# Changing a nanobody against an ArnR1-like winged helix protein

The binder covers a mostly helical surface, where leucines and phenylalanines mix with polar side chains, plus some neighbouring loops. The target is an ArnR1-like winged helix-turn-helix domain-containing protein from unclassified Candidatus Bathyarchaeota. All structures and outcomes here are computed, not measured.

Target sequence: MIEEKDPINSAVLVSKRSRLEIYLDVLQAIANGTSKATRIMYSANLSWKPLKETLTFLTEKGLIEVKKSRKSKRYYITPKGLRVLEYFKKLQEKIFSSS

Starting nanobody: EVQLVESGGGLVQAGDSLRLSCTASGRTSNIYIMAWFRQAPGKEREFVSVIRLEYGSTDYADSVRGRFSISADSAKNTVYLQMNSLKPEDTAVYYCAVGQSFLSLLVSRESRYNHWGQGTQVTVSS

This is the structural model for those sequences.
Amino acid sequence: MIEEKDPINSAVLVSKRSRLEIYLDVLQAIANGTSKATRIMYSANLSWKPLKETLTFLTEKGLIEVKKSRKSKRYYITPKGLRVLEYFKKLQEKIFSSS
Amino acid sequence: EVQLVESGGGLVQAGDSLRLSCTASGRTSNIYIMAWFRQAPGKEREFVSVIRLEYGSTDYADSVRGRFSISADSAKNTVYLQMNSLKPEDTAVYYCAVGQSFLSLLVSRESRYNHWGQGTQVTVSS
Repeated sequence: MIEEKDPINSAVLVSKRSRLEIYLDVLQAIANGTSKATRIMYSANLSWKPLKETLTFLTEKGLIEVKKSRKSKRYYITPKGLRVLEYFKKLQEKIFSSS
Repeated sequence: EVQLVESGGGLVQAGDSLRLSCTASGRTSNIYIMAWFRQAPGKEREFVSVIRLEYGSTDYADSVRGRFSISADSAKNTVYLQMNSLKPEDTAVYYCAVGQSFLSLLVSRESRYNHWGQGTQVTVSS
């Protein structure tokens, strides 16, 4: 029987957030009213590079929109983005409901 | 930043009950799950119980199912762990943890939790 292995193998078995999970965490942070990238980064527990990639992806798919002013970018959820969040909320209710 | 304060630990005898509480404060708007983990001396920290705050659904480690009950007061961002029929093997430091990920999957894994309390000692003597 294979006993517990070296730390590298253990770390590979430890689950990390998938790309989908990251997208949804960022999308939900924006839906909750977090509009500045530095605040979204903190709220979604991301570093800058994956945050930038995620914001680009979500914008390209029409789930969020960016509004620029003189000195800032702000990100806002779209109706499509809200629907995506709602579908995942309903899916989780069906999976995790005790009834 | 989220701050977690556990309380309710202590020394009890086998068969006794204890109730732990944990209150989250600070930026609590995106807390989706609250959980208890425990670490016995010389062992790795292990999952005990979780509640999904939006849905009220709960899960338990097999070793505590039927004896422990998790509940929440969502208005106060407080989670409770009612521990009944305590056994010496329940002796551990109990940690409160919160998860801020929208998808509440794989909730027994420590990597799902962003903030951790400092722990409260529970000692069960025979």

Numbering runs sequentially along each chain, not by an antibody scheme. Changes always refer to the binder, and each mutant is compared with the working design, the best so far.

## S57L, F102S and R109I

Q: What do S57L, F102S and R109I do to target recognition?

A: Predicted recognition suffers, and no reliable pose emerges. In CDR3, F102 had nestled against target L24, Q28, L85, F88 and K89, a space serine probably cannot fill. The changes at S57, beside target F96, and R109, grazing target S15, may also contribute.

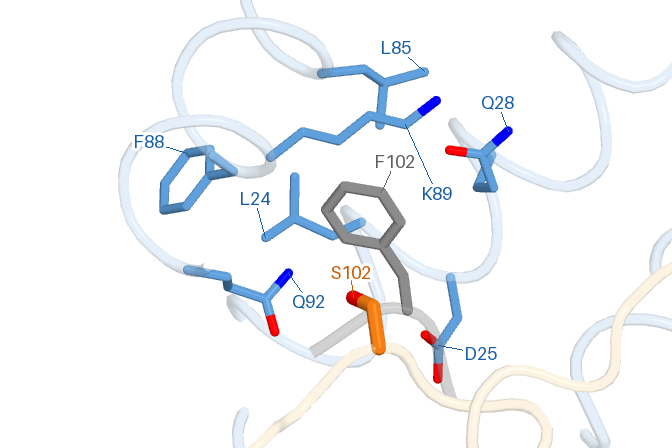
F102S laid onto the earlier pose near target L24, L85 and F88, with the old side chain gray, the new orange and target residues blue. In every panel, a dashed line is a polar contact in that particular model; the text goes by what most predictions agree on, which may be fewer bonds.

## Y55N and Q100N

Q: What is the impact of Y55N and Q100N on binding strength?

A: Predicted strength decreases, with the binder's placement uncertain. Y55 in CDR2 had rested on target Q92 and E93, while Q100 in CDR3 brushed target D25 and N45. Shorter asparagines may not reach as well.

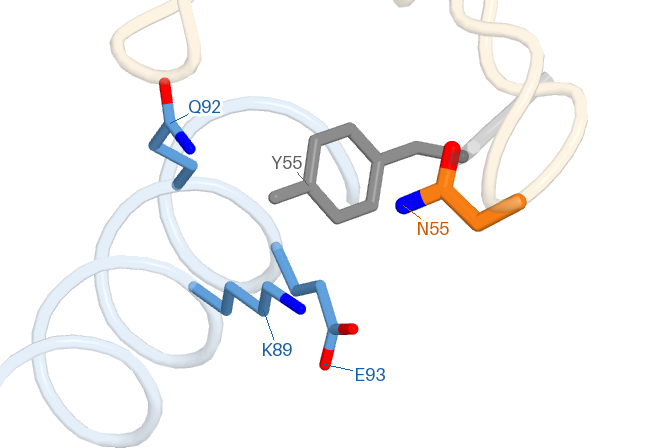
Y55N beside target K89, Q92 and E93.

## Y32S, R52V and Y55T

Q: Do Y32S, R52V and Y55T enhance binding?

A: No, they reduce predicted binding and leave the pose unresolved. Y32 in CDR1 had skimmed target Q28, while CDR2's R52 and Y55 covered target F96, Q92 and E93. Shrinking all three plausibly sacrifices packing.

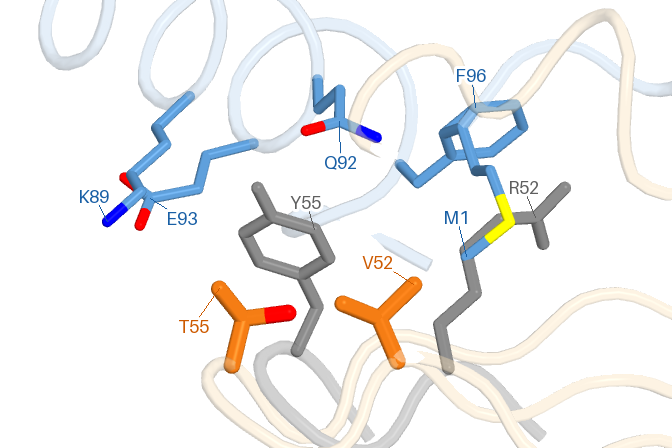
Y55T and R52V near target Q92, E93 and F96.

## S57G, F102Q and S104D

Q: How would S57G, F102Q and S104D affect engagement?

A: They weaken modelled engagement, and no dependable pose results. Glycine removes the side chain against target F96, glutamine brings polarity to F102's largely greasy site, and aspartate adds charge where the backbone bonded to target Q92. Any could be responsible.

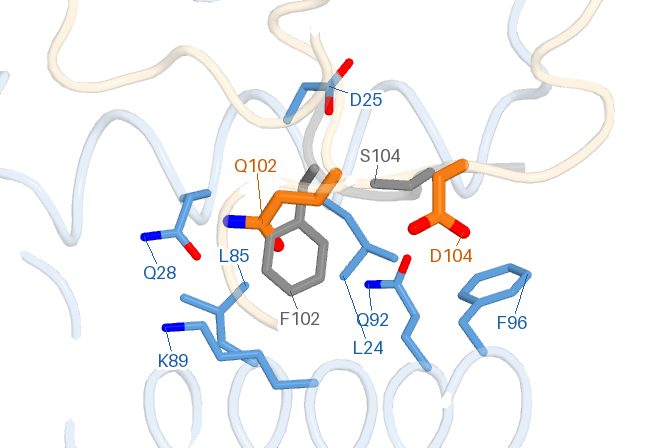
F102Q and S104D laid onto the earlier pose near target L24, L85 and Q92.

## S29D and Y55F

Q: How do S29D and Y55F affect recognition?

A: Predicted recognition improves, making this the working design. F55 keeps tyrosine's packing on target Q92 and E93, so the hydroxyl seems dispensable. Position 29 in CDR1 has no lasting contact before or after. Binder S111 gains a hydrogen bond to target V14's backbone, but neither change can be credited alone.

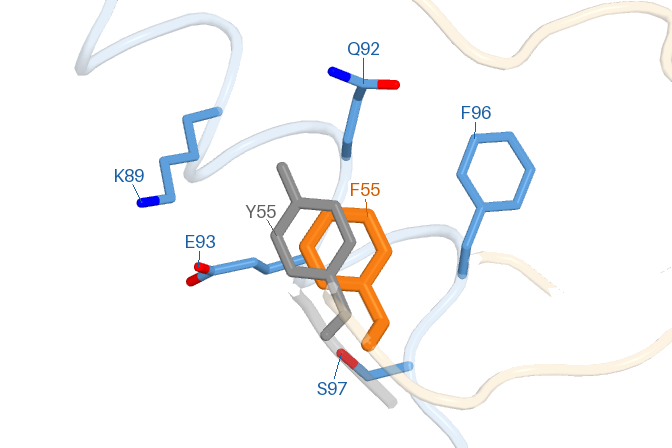
Y55F beside target Q92, E93 and F96.

## G56L and F102D

Q: What do G56L and F102D do to binding strength?

A: Predicted strength falls sharply, without a trustworthy pose. Aspartate replaces the ring with a negative charge near target leucines and acidic D25, probably a poor match. G56 had no stable contact, though leucine could strain CDR2.

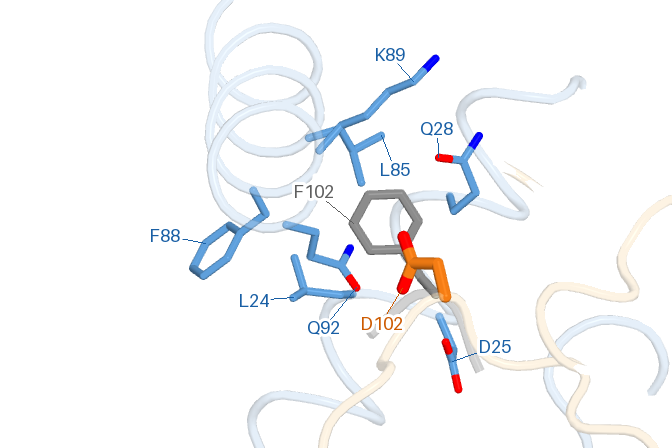
F102D laid onto the earlier pose near target L24, D25 and F88.

## S57I

Q: Does S57I enhance binding?

A: Yes, predicted binding improves, and the change stays. Serine had touched target F96 and hydrogen-bonded to its backbone. Isoleucine gives up that bond but packs against target E93, F96 and S97. The broader nonpolar contact apparently outweighs this loss, along with those of binder F55's contact with Q92 and S111's bond to V14.

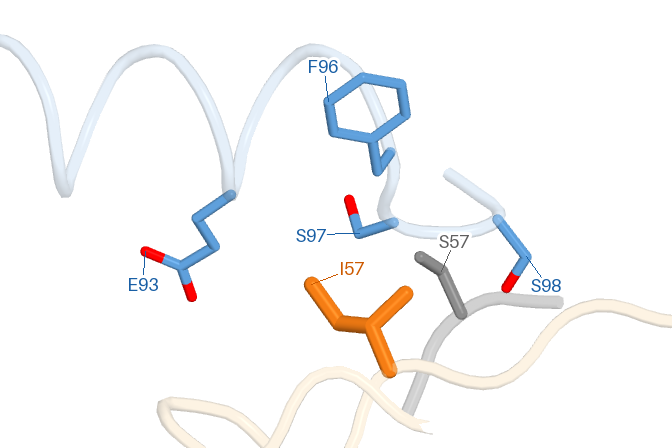
S57I beside target E93, F96 and S97.

## E110A and S111D

Q: How would E110A and S111D alter engagement?

A: They strengthen modelled engagement, and both join the working design. In CDR3, S111 had only grazed target S15, whereas D111 packs against it and forms hydrogen bonds involving the backbone. This may secure the interface's edge. Position 110 has no persistent contact either way, but could act indirectly.

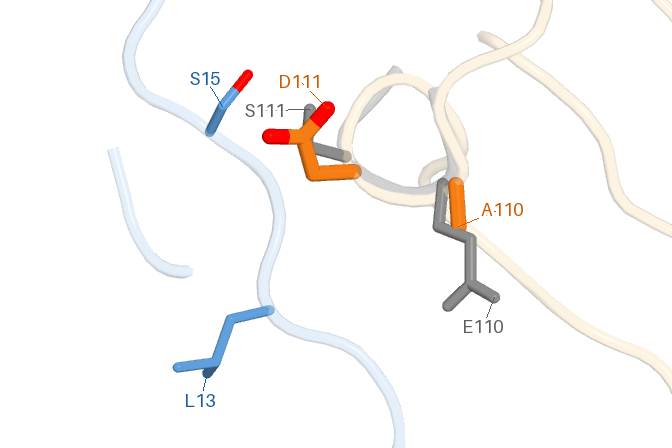
S111D and E110A near target L13 and S15, with the old binder laid onto the new pose.

## G99N, S104V and L106G

Q: How does recognition respond to G99N, S104V and L106G?

A: Predicted recognition suffers badly. Positions 99 and 106 remain without regular contacts, and V104 keeps the backbone bond to target Q92. Binder Q100 loses a hydrogen bond to target N45, while binder E54 gains a salt bridge to target K89. Moving a flexible glycine may reshape CDR3.

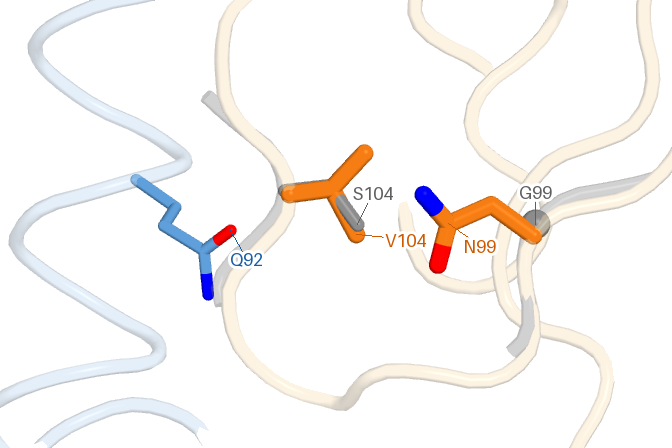
S104V and G99N with target Q92.

## Y32F and F102Y

Q: What is the impact of Y32F and F102Y on binding strength?

A: Predicted strength drops steeply, and the pose becomes uncertain. Y32, by now packed against target Q28, loses a hydroxyl, while F102 gains one. Its site may lack room or a partner for that group, though either change could be at fault.

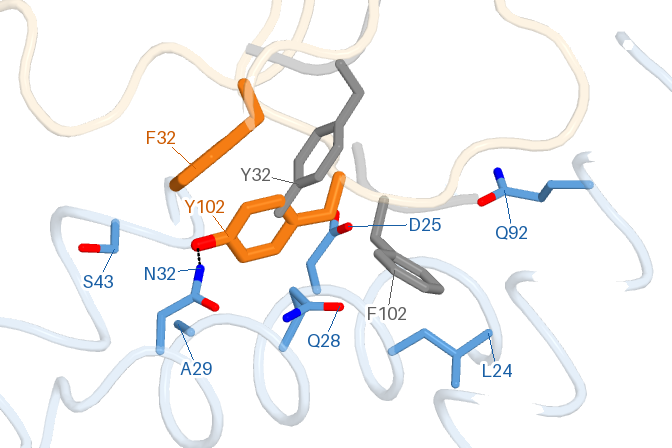
F102Y and Y32F near target L24, D25 and Q28.

## D29N and F55Y

Q: Do D29N and F55Y enhance binding?

A: No, they greatly reduce predicted binding. Either ring at 55 packs on target K89 and E93, and position 29 loses only glancing contacts with target N32 and S43. Elsewhere, binder Y32, I57 and Q100 let go of target Q28, E93 and N45, respectively. The E54 salt bridge appears, but evidently cannot compensate.

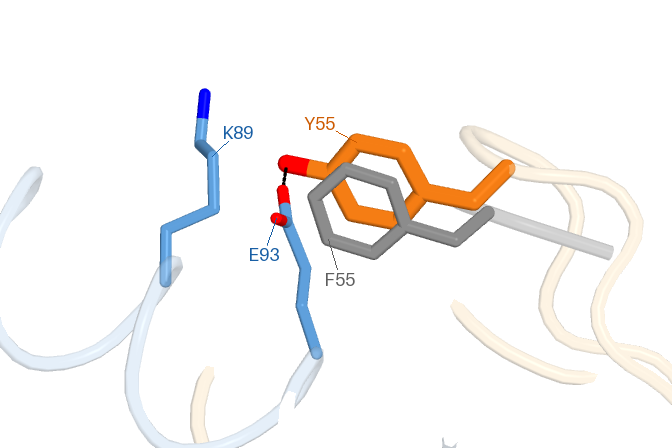
F55Y beside target K89 and E93.

## G99N and L106G

Q: How would G99N and L106G affect engagement?

A: They weaken modelled engagement, though less than when S104V accompanied them. Neither position holds the target before or after, and binder N114 gains packing on target V14. The contacts do not explain the decline.

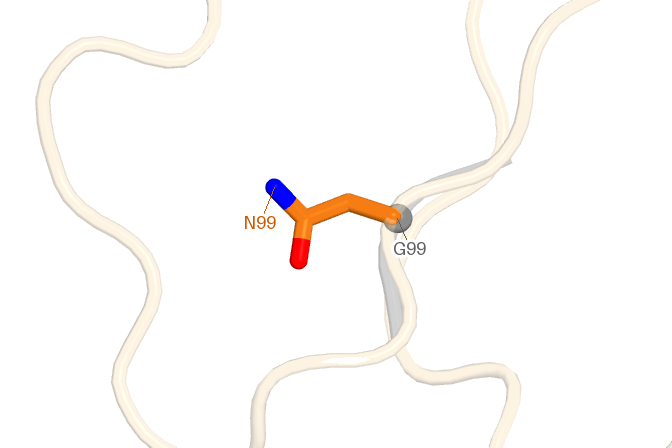
G99N, with no target residue close enough to draw.

## G99N and S104V

Q: What do G99N and S104V do to recognition?

A: Predicted recognition suffers greatly. The backbone bond to target Q92 survives, but again Q100 releases target N45 as E54 pairs with target K89. The earlier large drop therefore does not require L106G.

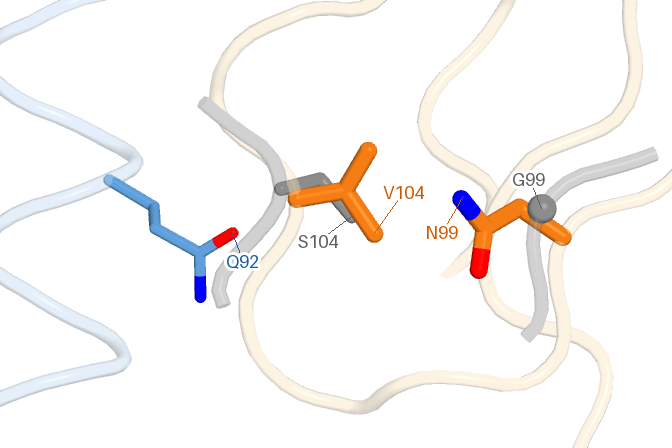
S104V and G99N with target Q92.

## S101G and S104A

Q: How do S101G and S104A affect binding strength?

A: Predicted strength decreases sharply. Glycine lacks the hydroxyl of S101, and the hydrogen bond to target D25 disappears, while A104 still holds target Q92 through its backbone. Binder Q100's bond to N45 and one of D111's bonds to S15 also go, suggesting a looser CDR3.

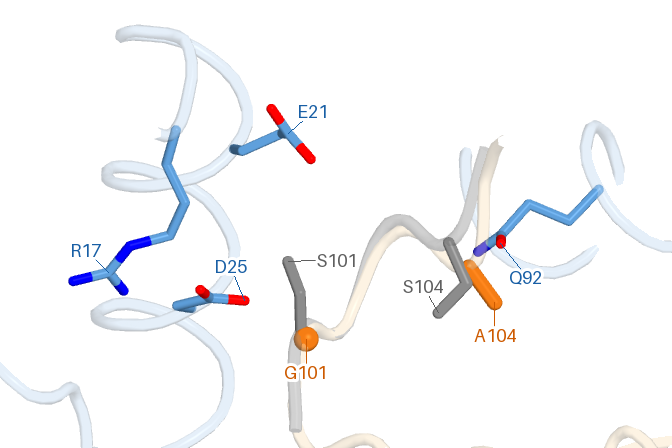
S104A and S101G near target E21, D25 and Q92.

## I33A, S104V and V107T

Q: Do I33A, S104V and V107T enhance binding?

A: No, predicted binding falls substantially, with no credible pose. Of the original residues, only S104 consistently touched the target, through its backbone bond to Q92. The contacts leave the cause unclear.

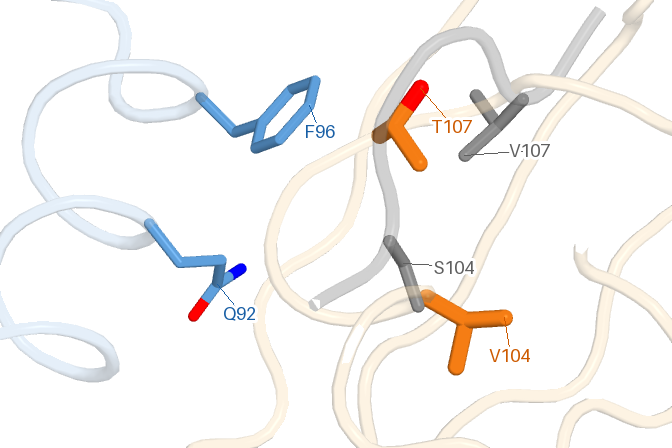
S104V and V107T with target Q92 and F96.

## I33A, G99N and S104V

Q: How would I33A, G99N and S104V alter engagement?

A: They strengthen modelled engagement, and all three enter the working design. V104 keeps the backbone bond to target Q92, while positions 33 and 99 still lack sustained contacts. G99N with S104V fared far worse alone, so I33A makes the difference in this combination. A smaller CDR1 residue might make room for N99, but the target contacts cannot confirm that.

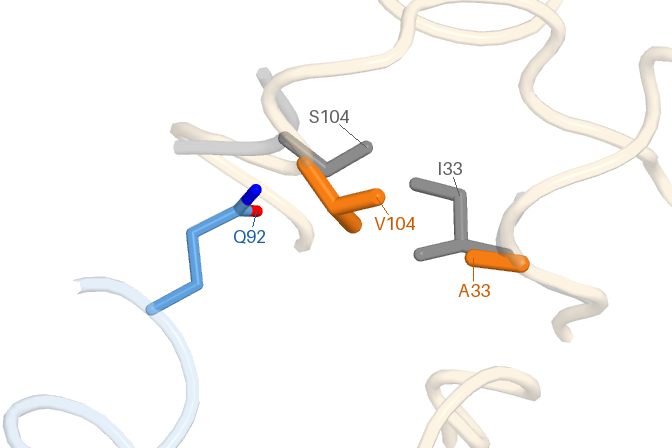
S104V and I33A with target Q92.

## F102P and D111E

Q: How do F102P and D111E affect recognition?

A: Predicted recognition suffers severely, and the binder has no settled pose. Proline removes both the aromatic ring and the backbone NH at a position that bonded to target D25 and Q92. The longer glutamate may also disturb the fit against target S15.

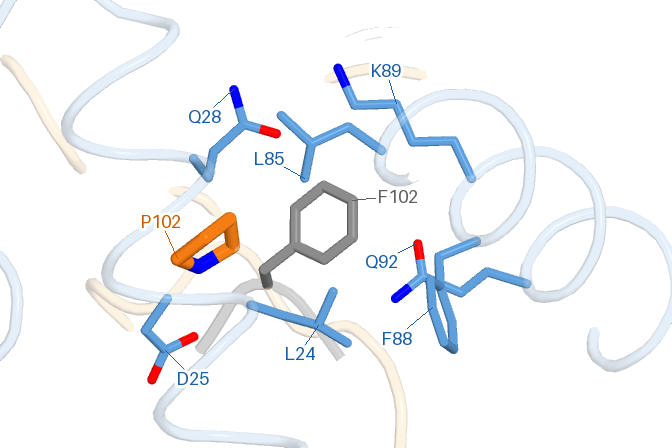
F102P near target L24, D25, F88 and Q92.

## F55Y and I57S

Q: What is the impact of F55Y and I57S on binding strength?

A: Predicted strength decreases. Y55 adds a hydrogen bond to target Q92 and packs more widely, and E54's salt bridge returns. But S57 retains only target F96, losing E93 and S97, while binder Y32 leaves Q28 and D111 loses its bonds to S15. This fits the earlier advantage of isoleucine, though both changes may matter.

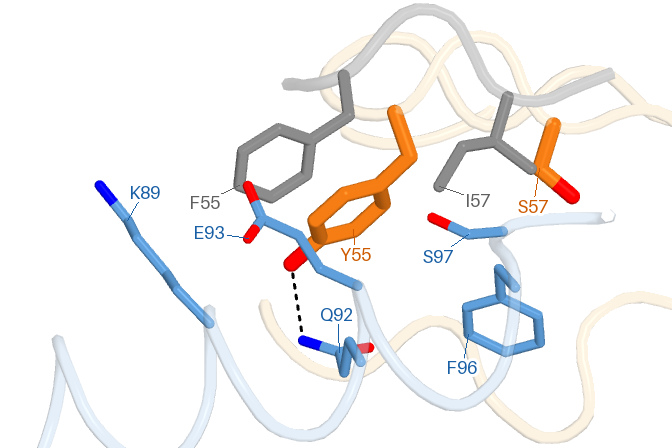
F55Y and I57S beside target Q92, E93, F96 and S97.

## What this target wants

The best design carries S29D, I33A, Y55F, S57I, G99N, S104V, E110A and S111D. Its predicted binding is far better than the start's, with moderate confidence in the interface.

Final nanobody: EVQLVESGGGLVQAGDSLRLSCTASGRTDNIYAMAWFRQAPGKEREFVSVIRLEFGITDYADSVRGRFSISADSAKNTVYLQMNSLKPEDTAVYYCAVNQSFLVLLVSRADRYNHWGQGTQVTVSS

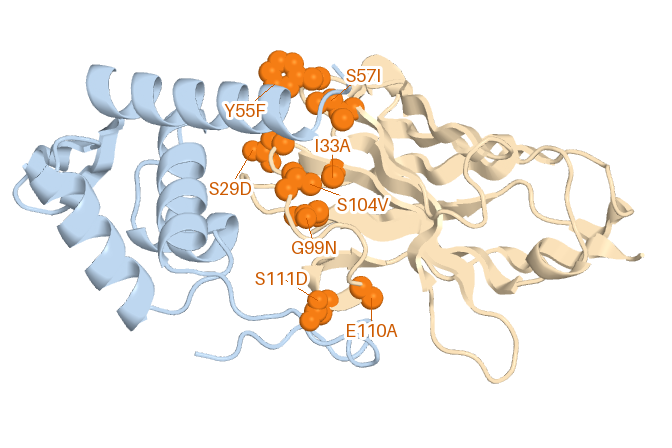
The final complex, with the target pale blue, the binder pale orange and side chains differing from the start as orange spheres.

The predictions favor a nonpolar CDR3 centre, with F102 against target L24, L85 and F88, L103 beside it, and L105 on target F96. Every mutant replacing F102 loses a reliable pose, although each carries other changes too. In CDR2, they favor isoleucine over serine at 57, alongside F55's ring on target E93 and R52's long side chain on F96.

Polar binder residues complete the modelled interface: S101 bonds to target D25, Q100 to N45, D111 to S15, and R27 and N30 to S43, while R112 pairs with E21. Position 104 holds target Q92 through its backbone, and valine there wins only together with A33 and N99.

The predictions argue against shrinking the packing residues or putting polar groups or proline at 102. They also discourage chasing single contacts: every mutant that gains the salt bridge from binder E54 to target K89 fares worse overall.